Interviewer: The starting design is a 67-residue minibinder against an RNA polymerase sigma-70 region 2 domain-containing protein from Candidatus Doudnabacteria.

Target: MGCNELHQNSINMIEEIDVQNLVRRAQDGEQEAFGLIYDNYAQPIYNFLMSKVRHREVCEDLVHTVFLKAWMNLKSYQPRPSAKFSTWLYQIANYTLIDHWRTKKPTVELDDVENLAAFAVDPAHYEEYSYLWQAIRQLPLNYQTVLDLRFKQDLSVEETAHIMRKTSVGIRVLQHRALKALKNKLVES

Starting binder: HRSRFMRELMAFFKEMRAQEIAEFGGDPAKRSSIRELIVKFLRAYMRREIADDPDDAMFAGDLDDEQ

Structure prediction before any mutation:
Amino acid sequence: MGCNELHQNSINMIEEIDVQNLVRRAQDGEQEAFGLIYDNYAQPIYNFLMSKVRHREVCEDLVHTVFLKAWMNLKSYQPRPSAKFSTWLYQIANYTLIDHWRTKKPTVELDDVENLAAFAVDPAHYEEYSYLWQAIRQLPLNYQTVLDLRFKQDLSVEETAHIMRKTSVGIRVLQHRALKALKNKLVES
Amino acid sequence: HRSRFMRELMAFFKEMRAQEIAEFGGDPAKRSSIRELIVKFLRAYMRREIADDPDDAMFAGDLDDEQ
């Protein structure tokens, strides 16, 4: 092991075994362990929800709802070799979003602007990136979600299938339909 | 880190803009809109997805709508 392998890594990088230790401590009632879970996952969950809701205050409320649900259901969480803890959180976030849309009409801010540096987008392509994702936002929620997970988050078909509770084939079909719907929407505009 | 899809889309934009400069001298009035370029990219992308994955052959009928 060389000295370069001891370089300071990002403080937000957390290994799955360390997460599972925090989860076990939180399951045993240690609220500080759950606070650390929140610290590591709140921003990714916020970014996921914000990409679909596009309203800061609503998104903040949904994030709090996600973590409240996670806390309330943590004792029933069982680690699986094929899925990270974050997959479980994304499932809660996805279903919290579905419940939100089911009980209320979508809330949209027309002037929402993503922080392109936070999404690692080249500034020279800001307009193209923003235009694409604004167009995607106008699609049905399941199309938005599959495109976000596959192309914005760069998750595999298998990871996306876990989050959306579909088969890998089902994700490929959904992704194709989403791309076709996007194309048709842009042609008709 | 940026996905392969987004990298290919941005590279496509760069190529098309360079082509427009070579053909029209950068005339803004003759420049393709972002919408037009995304549509062109999506058509090509979906054809490659079908060609690269035989299990996606079930989508071949959708290409008839694209010219």

How does it sit?

Designer: Binder helix 1 lies against target His125, Tyr129, Leu132 and Phe151. Helix 2 covers a largely hydrophobic surface including Tyr131, Leu179 and Leu186, while helix 3 and its flanking loops bring acidic groups to Arg172, Lys180 and Lys183. Every residue numbered above 100 belongs to the target. All structures and effects here are unverified predictions from a structural model. Each mutant is compared with the template, the best design so far.

Interviewer: What is your best estimate: does I38W strengthen, weaken or preserve binding?

Designer: Weakens it greatly, by this estimate. Binder Ile38 nestles among Tyr131, Leu132 and Leu186. The mutant has no reliable placement, suggesting that tryptophan is too bulky there.

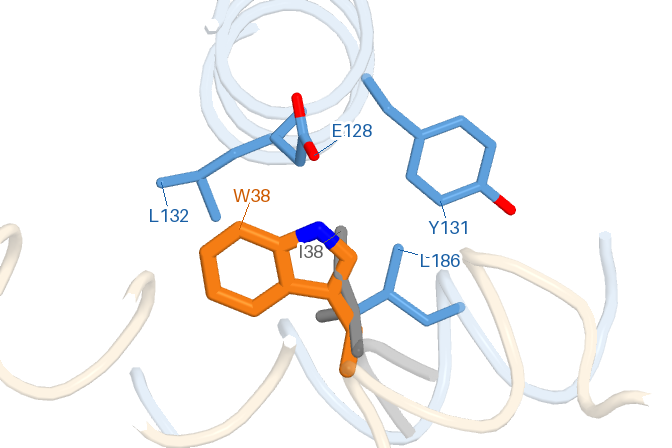
I38W near target Tyr131, Leu132 and Leu186, with the old side chain gray, the new one orange and target residues blue. Here and below, any dashes link polar atoms that lie close in one sampled model; the text follows the consensus of the predictions, so the two can differ.

Interviewer: What does L42A do to the strength of the complex?

Designer: Weakens it sharply, in the prediction. Binder Leu42 rests against Leu182 and Lys183. Alanine probably leaves a gap, and no clear binding arrangement emerges.

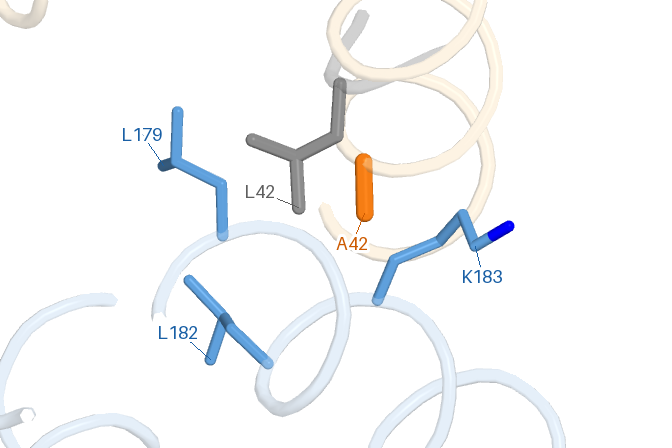
L42A overlaid on the template's pose, near target Leu182 and Lys183.

Interviewer: What is the expected effect of S3W with F5L?

Designer: They are expected to diminish binding severely. Binder Ser3 hydrogen-bonds to the backbone of Phe151, and Phe5 presses against that residue. Either substitution could disturb this patch, but the mutant's position is uncertain and neither can be singled out.

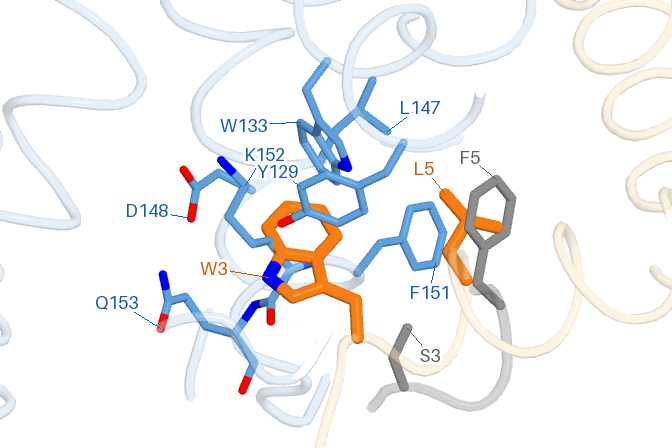
S3W and F5L overlaid on the template's pose, around target Phe151.

Interviewer: If K14L and M46D were made, would binding suffer?

Designer: Yes, predicted binding suffers badly, with no dependable pose. Binder Lys14 touches His125, while Met46 lies among His176, Leu179, Lys180 and Lys183. Burying a short, charged aspartate may be costly despite the nearby lysines, though K14L could contribute.

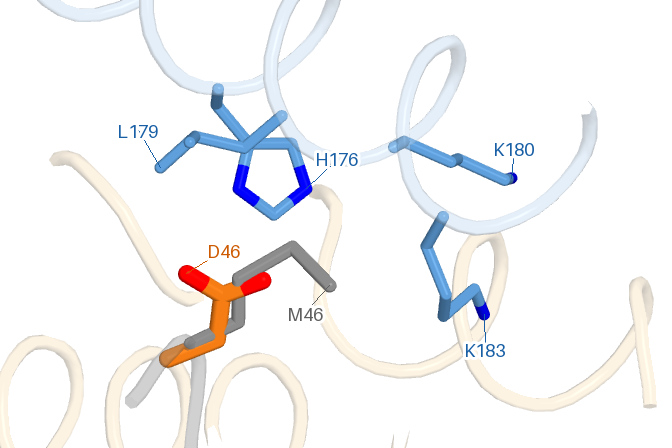
M46D overlaid on the template's pose, among target His176, Leu179, Lys180 and Lys183.

Interviewer: Is complex formation favoured or disfavoured by R35W?

Designer: Strongly disfavoured, as modelled. Binder Arg35 lies along Tyr131 and Leu186 and hydrogen-bonds to the Ser189 backbone. A rigid ring presumably cannot copy that reach, and the mutant finds no convincing fit.

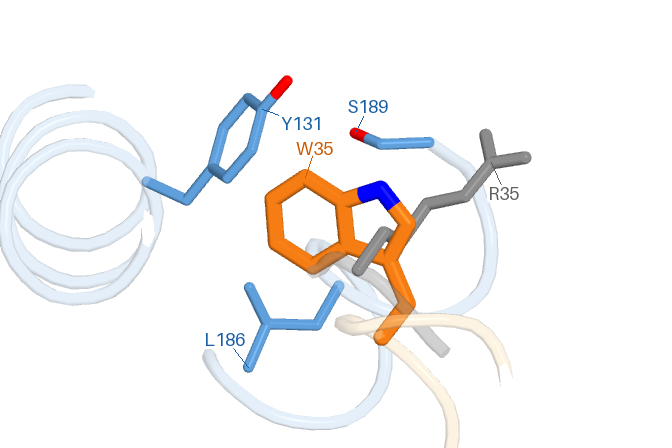
R35W beside target Tyr131, Leu186 and Ser189.

Interviewer: True or false: Y45V with M58Y would boost affinity.

Designer: False; predicted affinity goes down. Binder Tyr45 spans Phe151 and Leu179, whereas valine reaches only Phe151. Tyrosine at binder position 58 loses methionine's contact with Val173. Contacts also shift around binder Ser3 and Phe5, but lost packing at either substituted site could explain the decline.

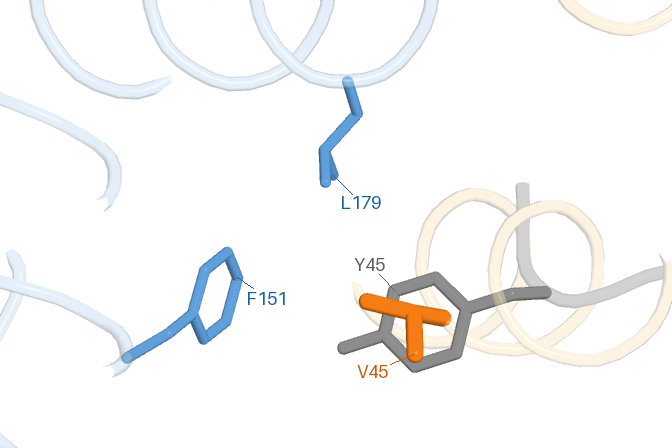
Y45V beside target Phe151 and Leu179.

Interviewer: By your estimate, does I38F strengthen, weaken or preserve binding?

Designer: Weakens it substantially, by this estimate. Isoleucine's fit against Tyr131, Leu132 and Leu186 gives way to an uncertain pose. As with tryptophan, an aromatic ring seems too large.

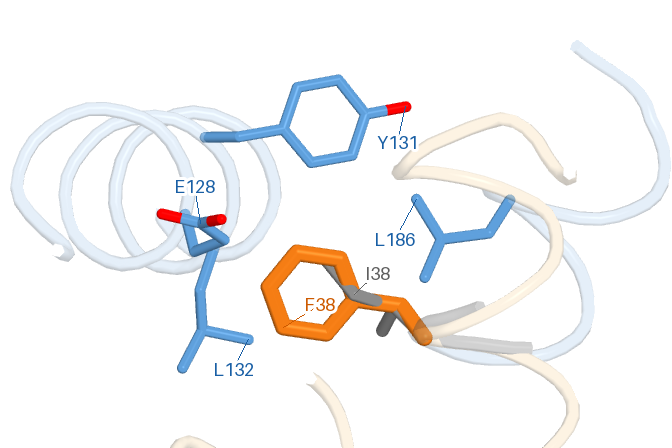
I38F among target Tyr131, Leu132 and Leu186.

Interviewer: What do Y45L and M46I do to the complex's strength?

Designer: They greatly weaken the modelled complex, leaving its geometry unclear. Binder Tyr45 and Met46 both meet Leu179 and together stretch from Phe151 to Lys183. Both replacements are hydrophobic, so shape probably matters at one or both positions.

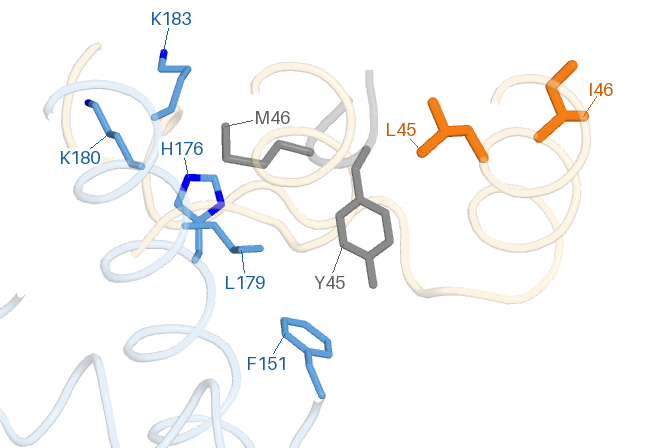
Y45L and M46I overlaid on the template's pose, near target Phe151, Leu179 and Lys183.

Interviewer: Briefly, what should F5L with L9V do to binding?

Designer: They are expected to diminish it greatly. Binder Phe5 leans on Phe151, and Leu9 grazes Leu132. Shrinking both may loosen helix 1, though the mutant cannot be placed well enough to tell.

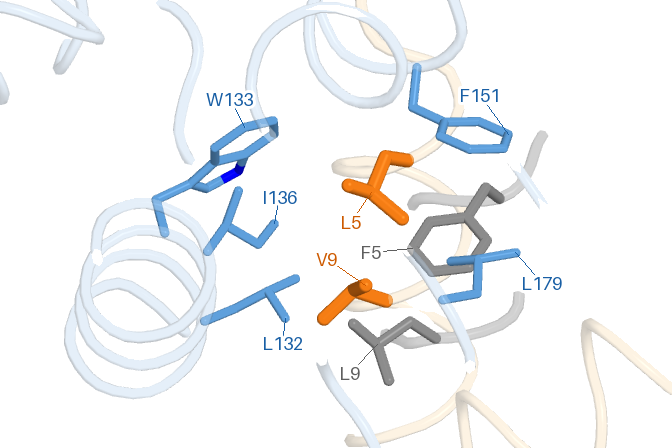
F5L and L9V near target Leu132 and Phe151.

Interviewer: Would binding suffer with D53N?

Designer: No, predicted binding improves greatly, and this becomes the template. Binder Asp53 forms a salt bridge with Arg172. Asparagine only brushes that arginine, and binder Asp56 takes over the bridge. Removing one charge from an acidic stretch may permit a better pairing, although the contacts hardly explain so large a gain.

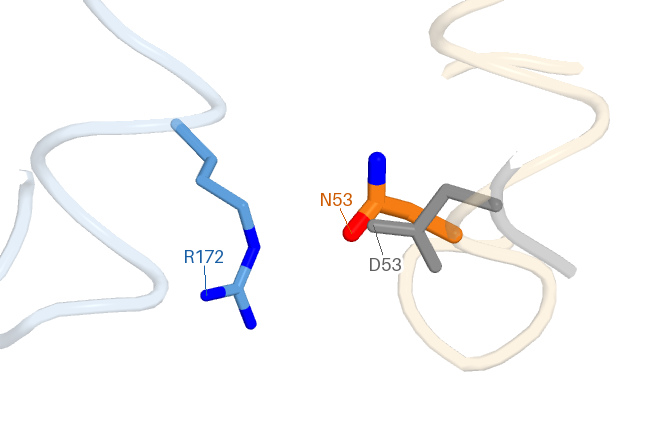
D53N beside target Arg172.

Interviewer: Does F5G favour or disfavour complex formation?

Designer: Heavily disfavours it, as computed. In this template, binder Phe5 contacts Phe151 and Leu179. Glycine makes only glancing contacts, and binder Ser3 loses its hydrogen bond to Phe151. New contacts elsewhere do not compensate, suggesting that the ring anchors this end.

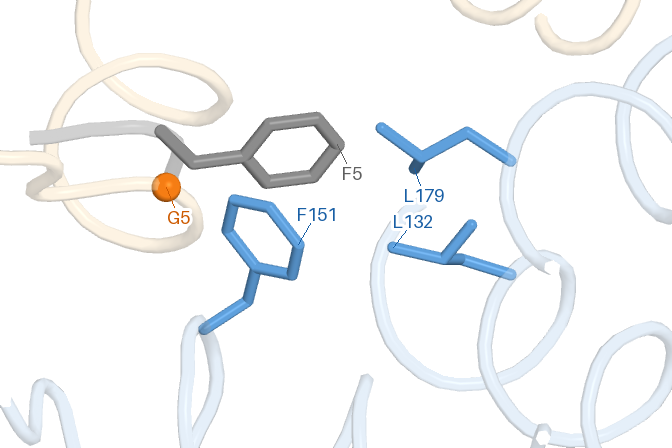
F5G near target Leu132, Phe151 and Leu179.

Interviewer: True or false: R2L with K14D would raise affinity.

Designer: True, computed affinity goes up, and both are carried forward. Binder Asp14 hydrogen-bonds to His125, which lysine only skims in the template. Binder Leu2, like the arginine, touches the target lightly, but now reaches Phe119, Ala120 and Val121. Either the bond or the nonpolar contact could help.

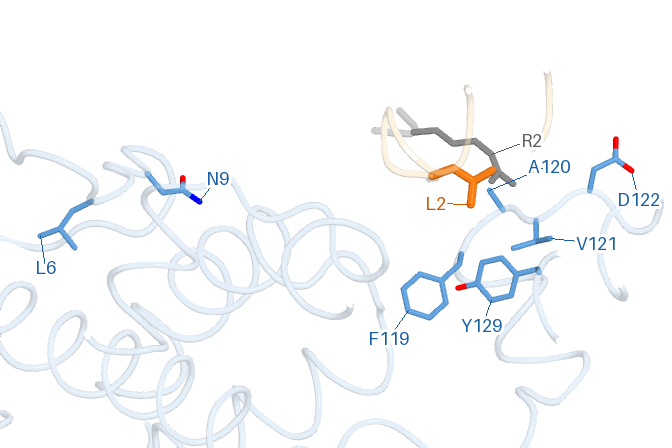
R2L near target Phe119, Ala120 and Val121.

Interviewer: Would you estimate that D52N with D56L strengthens, weakens or preserves binding?

Designer: Strengthens it, by this estimate, and both join the template. Binder Asp56 by now scarcely reaches Arg172, whereas leucine settles against Arg172 and Val173. Binder Asp55 gains a salt bridge to Arg172 and contact with Val169. Position 52 makes no lasting contact either way, but neutralizing it may ease repulsion within the binder.

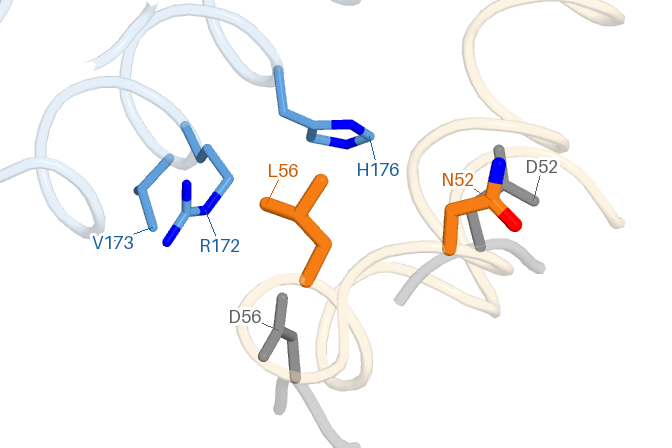
D52N and D56L with target Arg172, Val173 and His176.

Interviewer: What do I34T and I38L do to the strength of the complex?

Designer: Nothing notable is predicted, so the template stays. Binder Thr34 keeps Glu128 and Tyr131 but loses Glu127, and Arg35 loses its bond to Ser189. Binder Leu38 retains isoleucine's partners, probably because it is similar in size, unlike the aromatics.

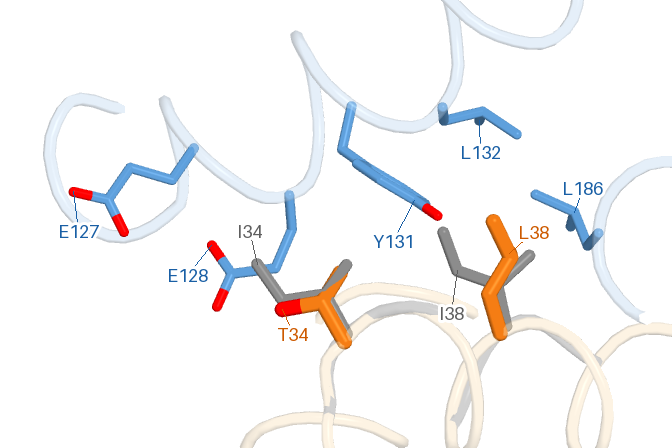
I34T and I38L near target Glu128, Tyr131, Leu132 and Leu186.

Interviewer: What effect is expected from H1Q with R31Q?

Designer: Essentially no effect on binding is expected, and neither is kept. Binder His1 loses faint contacts with Phe119 and Ala120, while position 31 has no steady partner before or after. Both seem peripheral.

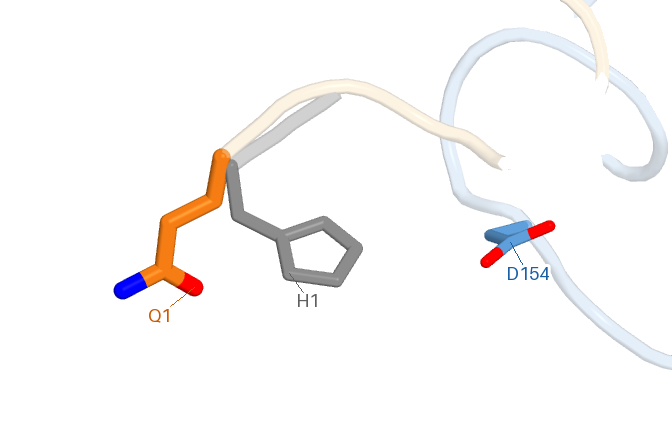
H1Q with target Asp154.

Interviewer: If I34T alone were made, would binding suffer?

Designer: No, it is predicted to hold steady, and the template is unchanged. Threonine again keeps Glu128 and Tyr131, so isoleucine's contact with Glu127 appears dispensable.

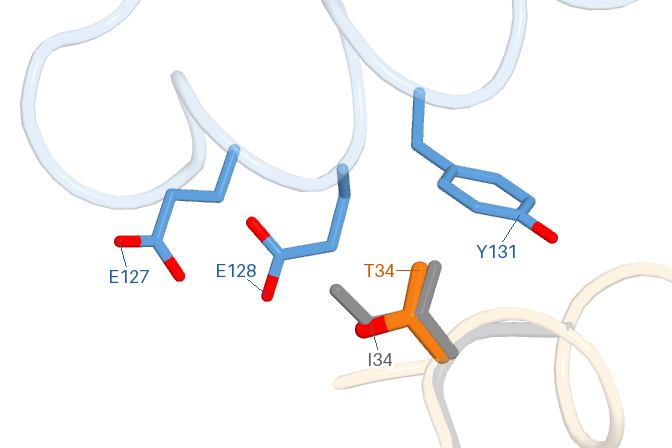
I34T beside target Glu127, Glu128 and Tyr131.

Interviewer: Is complex formation favoured or disfavoured by F13I with Y45M?

Designer: Strongly disfavoured in the prediction, with no trustworthy pose. Binder Phe13 lies against Glu128, and Tyr45 against Phe151 and Leu179. Losing either ring could be responsible. Every mutant replacing Tyr45 fares worse, but each carries a second substitution.

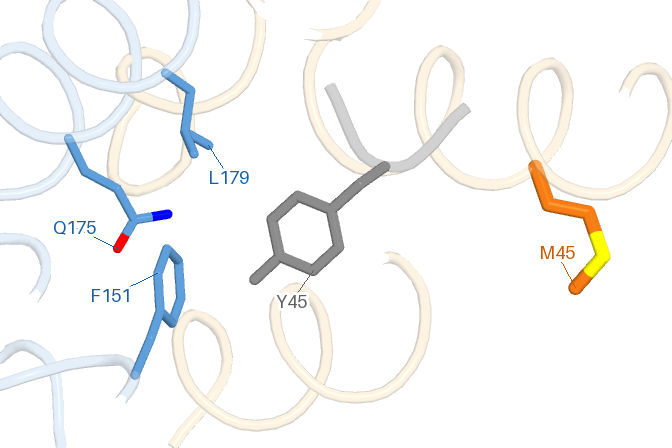
Y45M overlaid on the template's pose, near target Phe151 and Leu179.

Interviewer: Which design ranks best overall?

Designer: The one carrying R2L, K14D, D52N, D53N and D56L, which is predicted to bind far better than the start, with a confidently modelled interface.

Final binder: HLSRFMRELMAFFDEMRAQEIAEFGGDPAKRSSIRELIVKFLRAYMRREIANNPDLAMFAGDLDDEQ

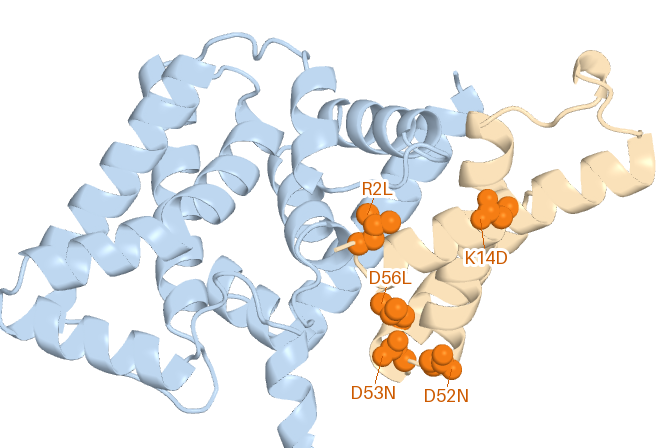
The final complex, with the target pale blue, the binder pale orange and side chains that differ from the start as orange spheres.

Interviewer: What does this target want from a binder?

Designer: The predictions favour a closely fitted hydrophobic core: isoleucine or leucine at binder position 38, Leu42 against Leu182, and Arg35 reaching along Tyr131. Target Phe151 is best served by binder Phe5. Binder Ser3, Phe13, Tyr45 and Met46 also look worth keeping, though that evidence comes from paired substitutions.

At the edges, they favour leucines at binder positions 2 and 56, a hydrogen-bond partner for His125 at 14, and fewer acids across 52 to 56. Binder Asp55, Asp62 and Glu66 remain to pair with Arg172, Lys180 and Lys183. Binder positions 1, 31 and 34 appear tolerant. The predictions argue against aromatics at 38, tryptophan at 35, and cutting back Phe5 or Leu42.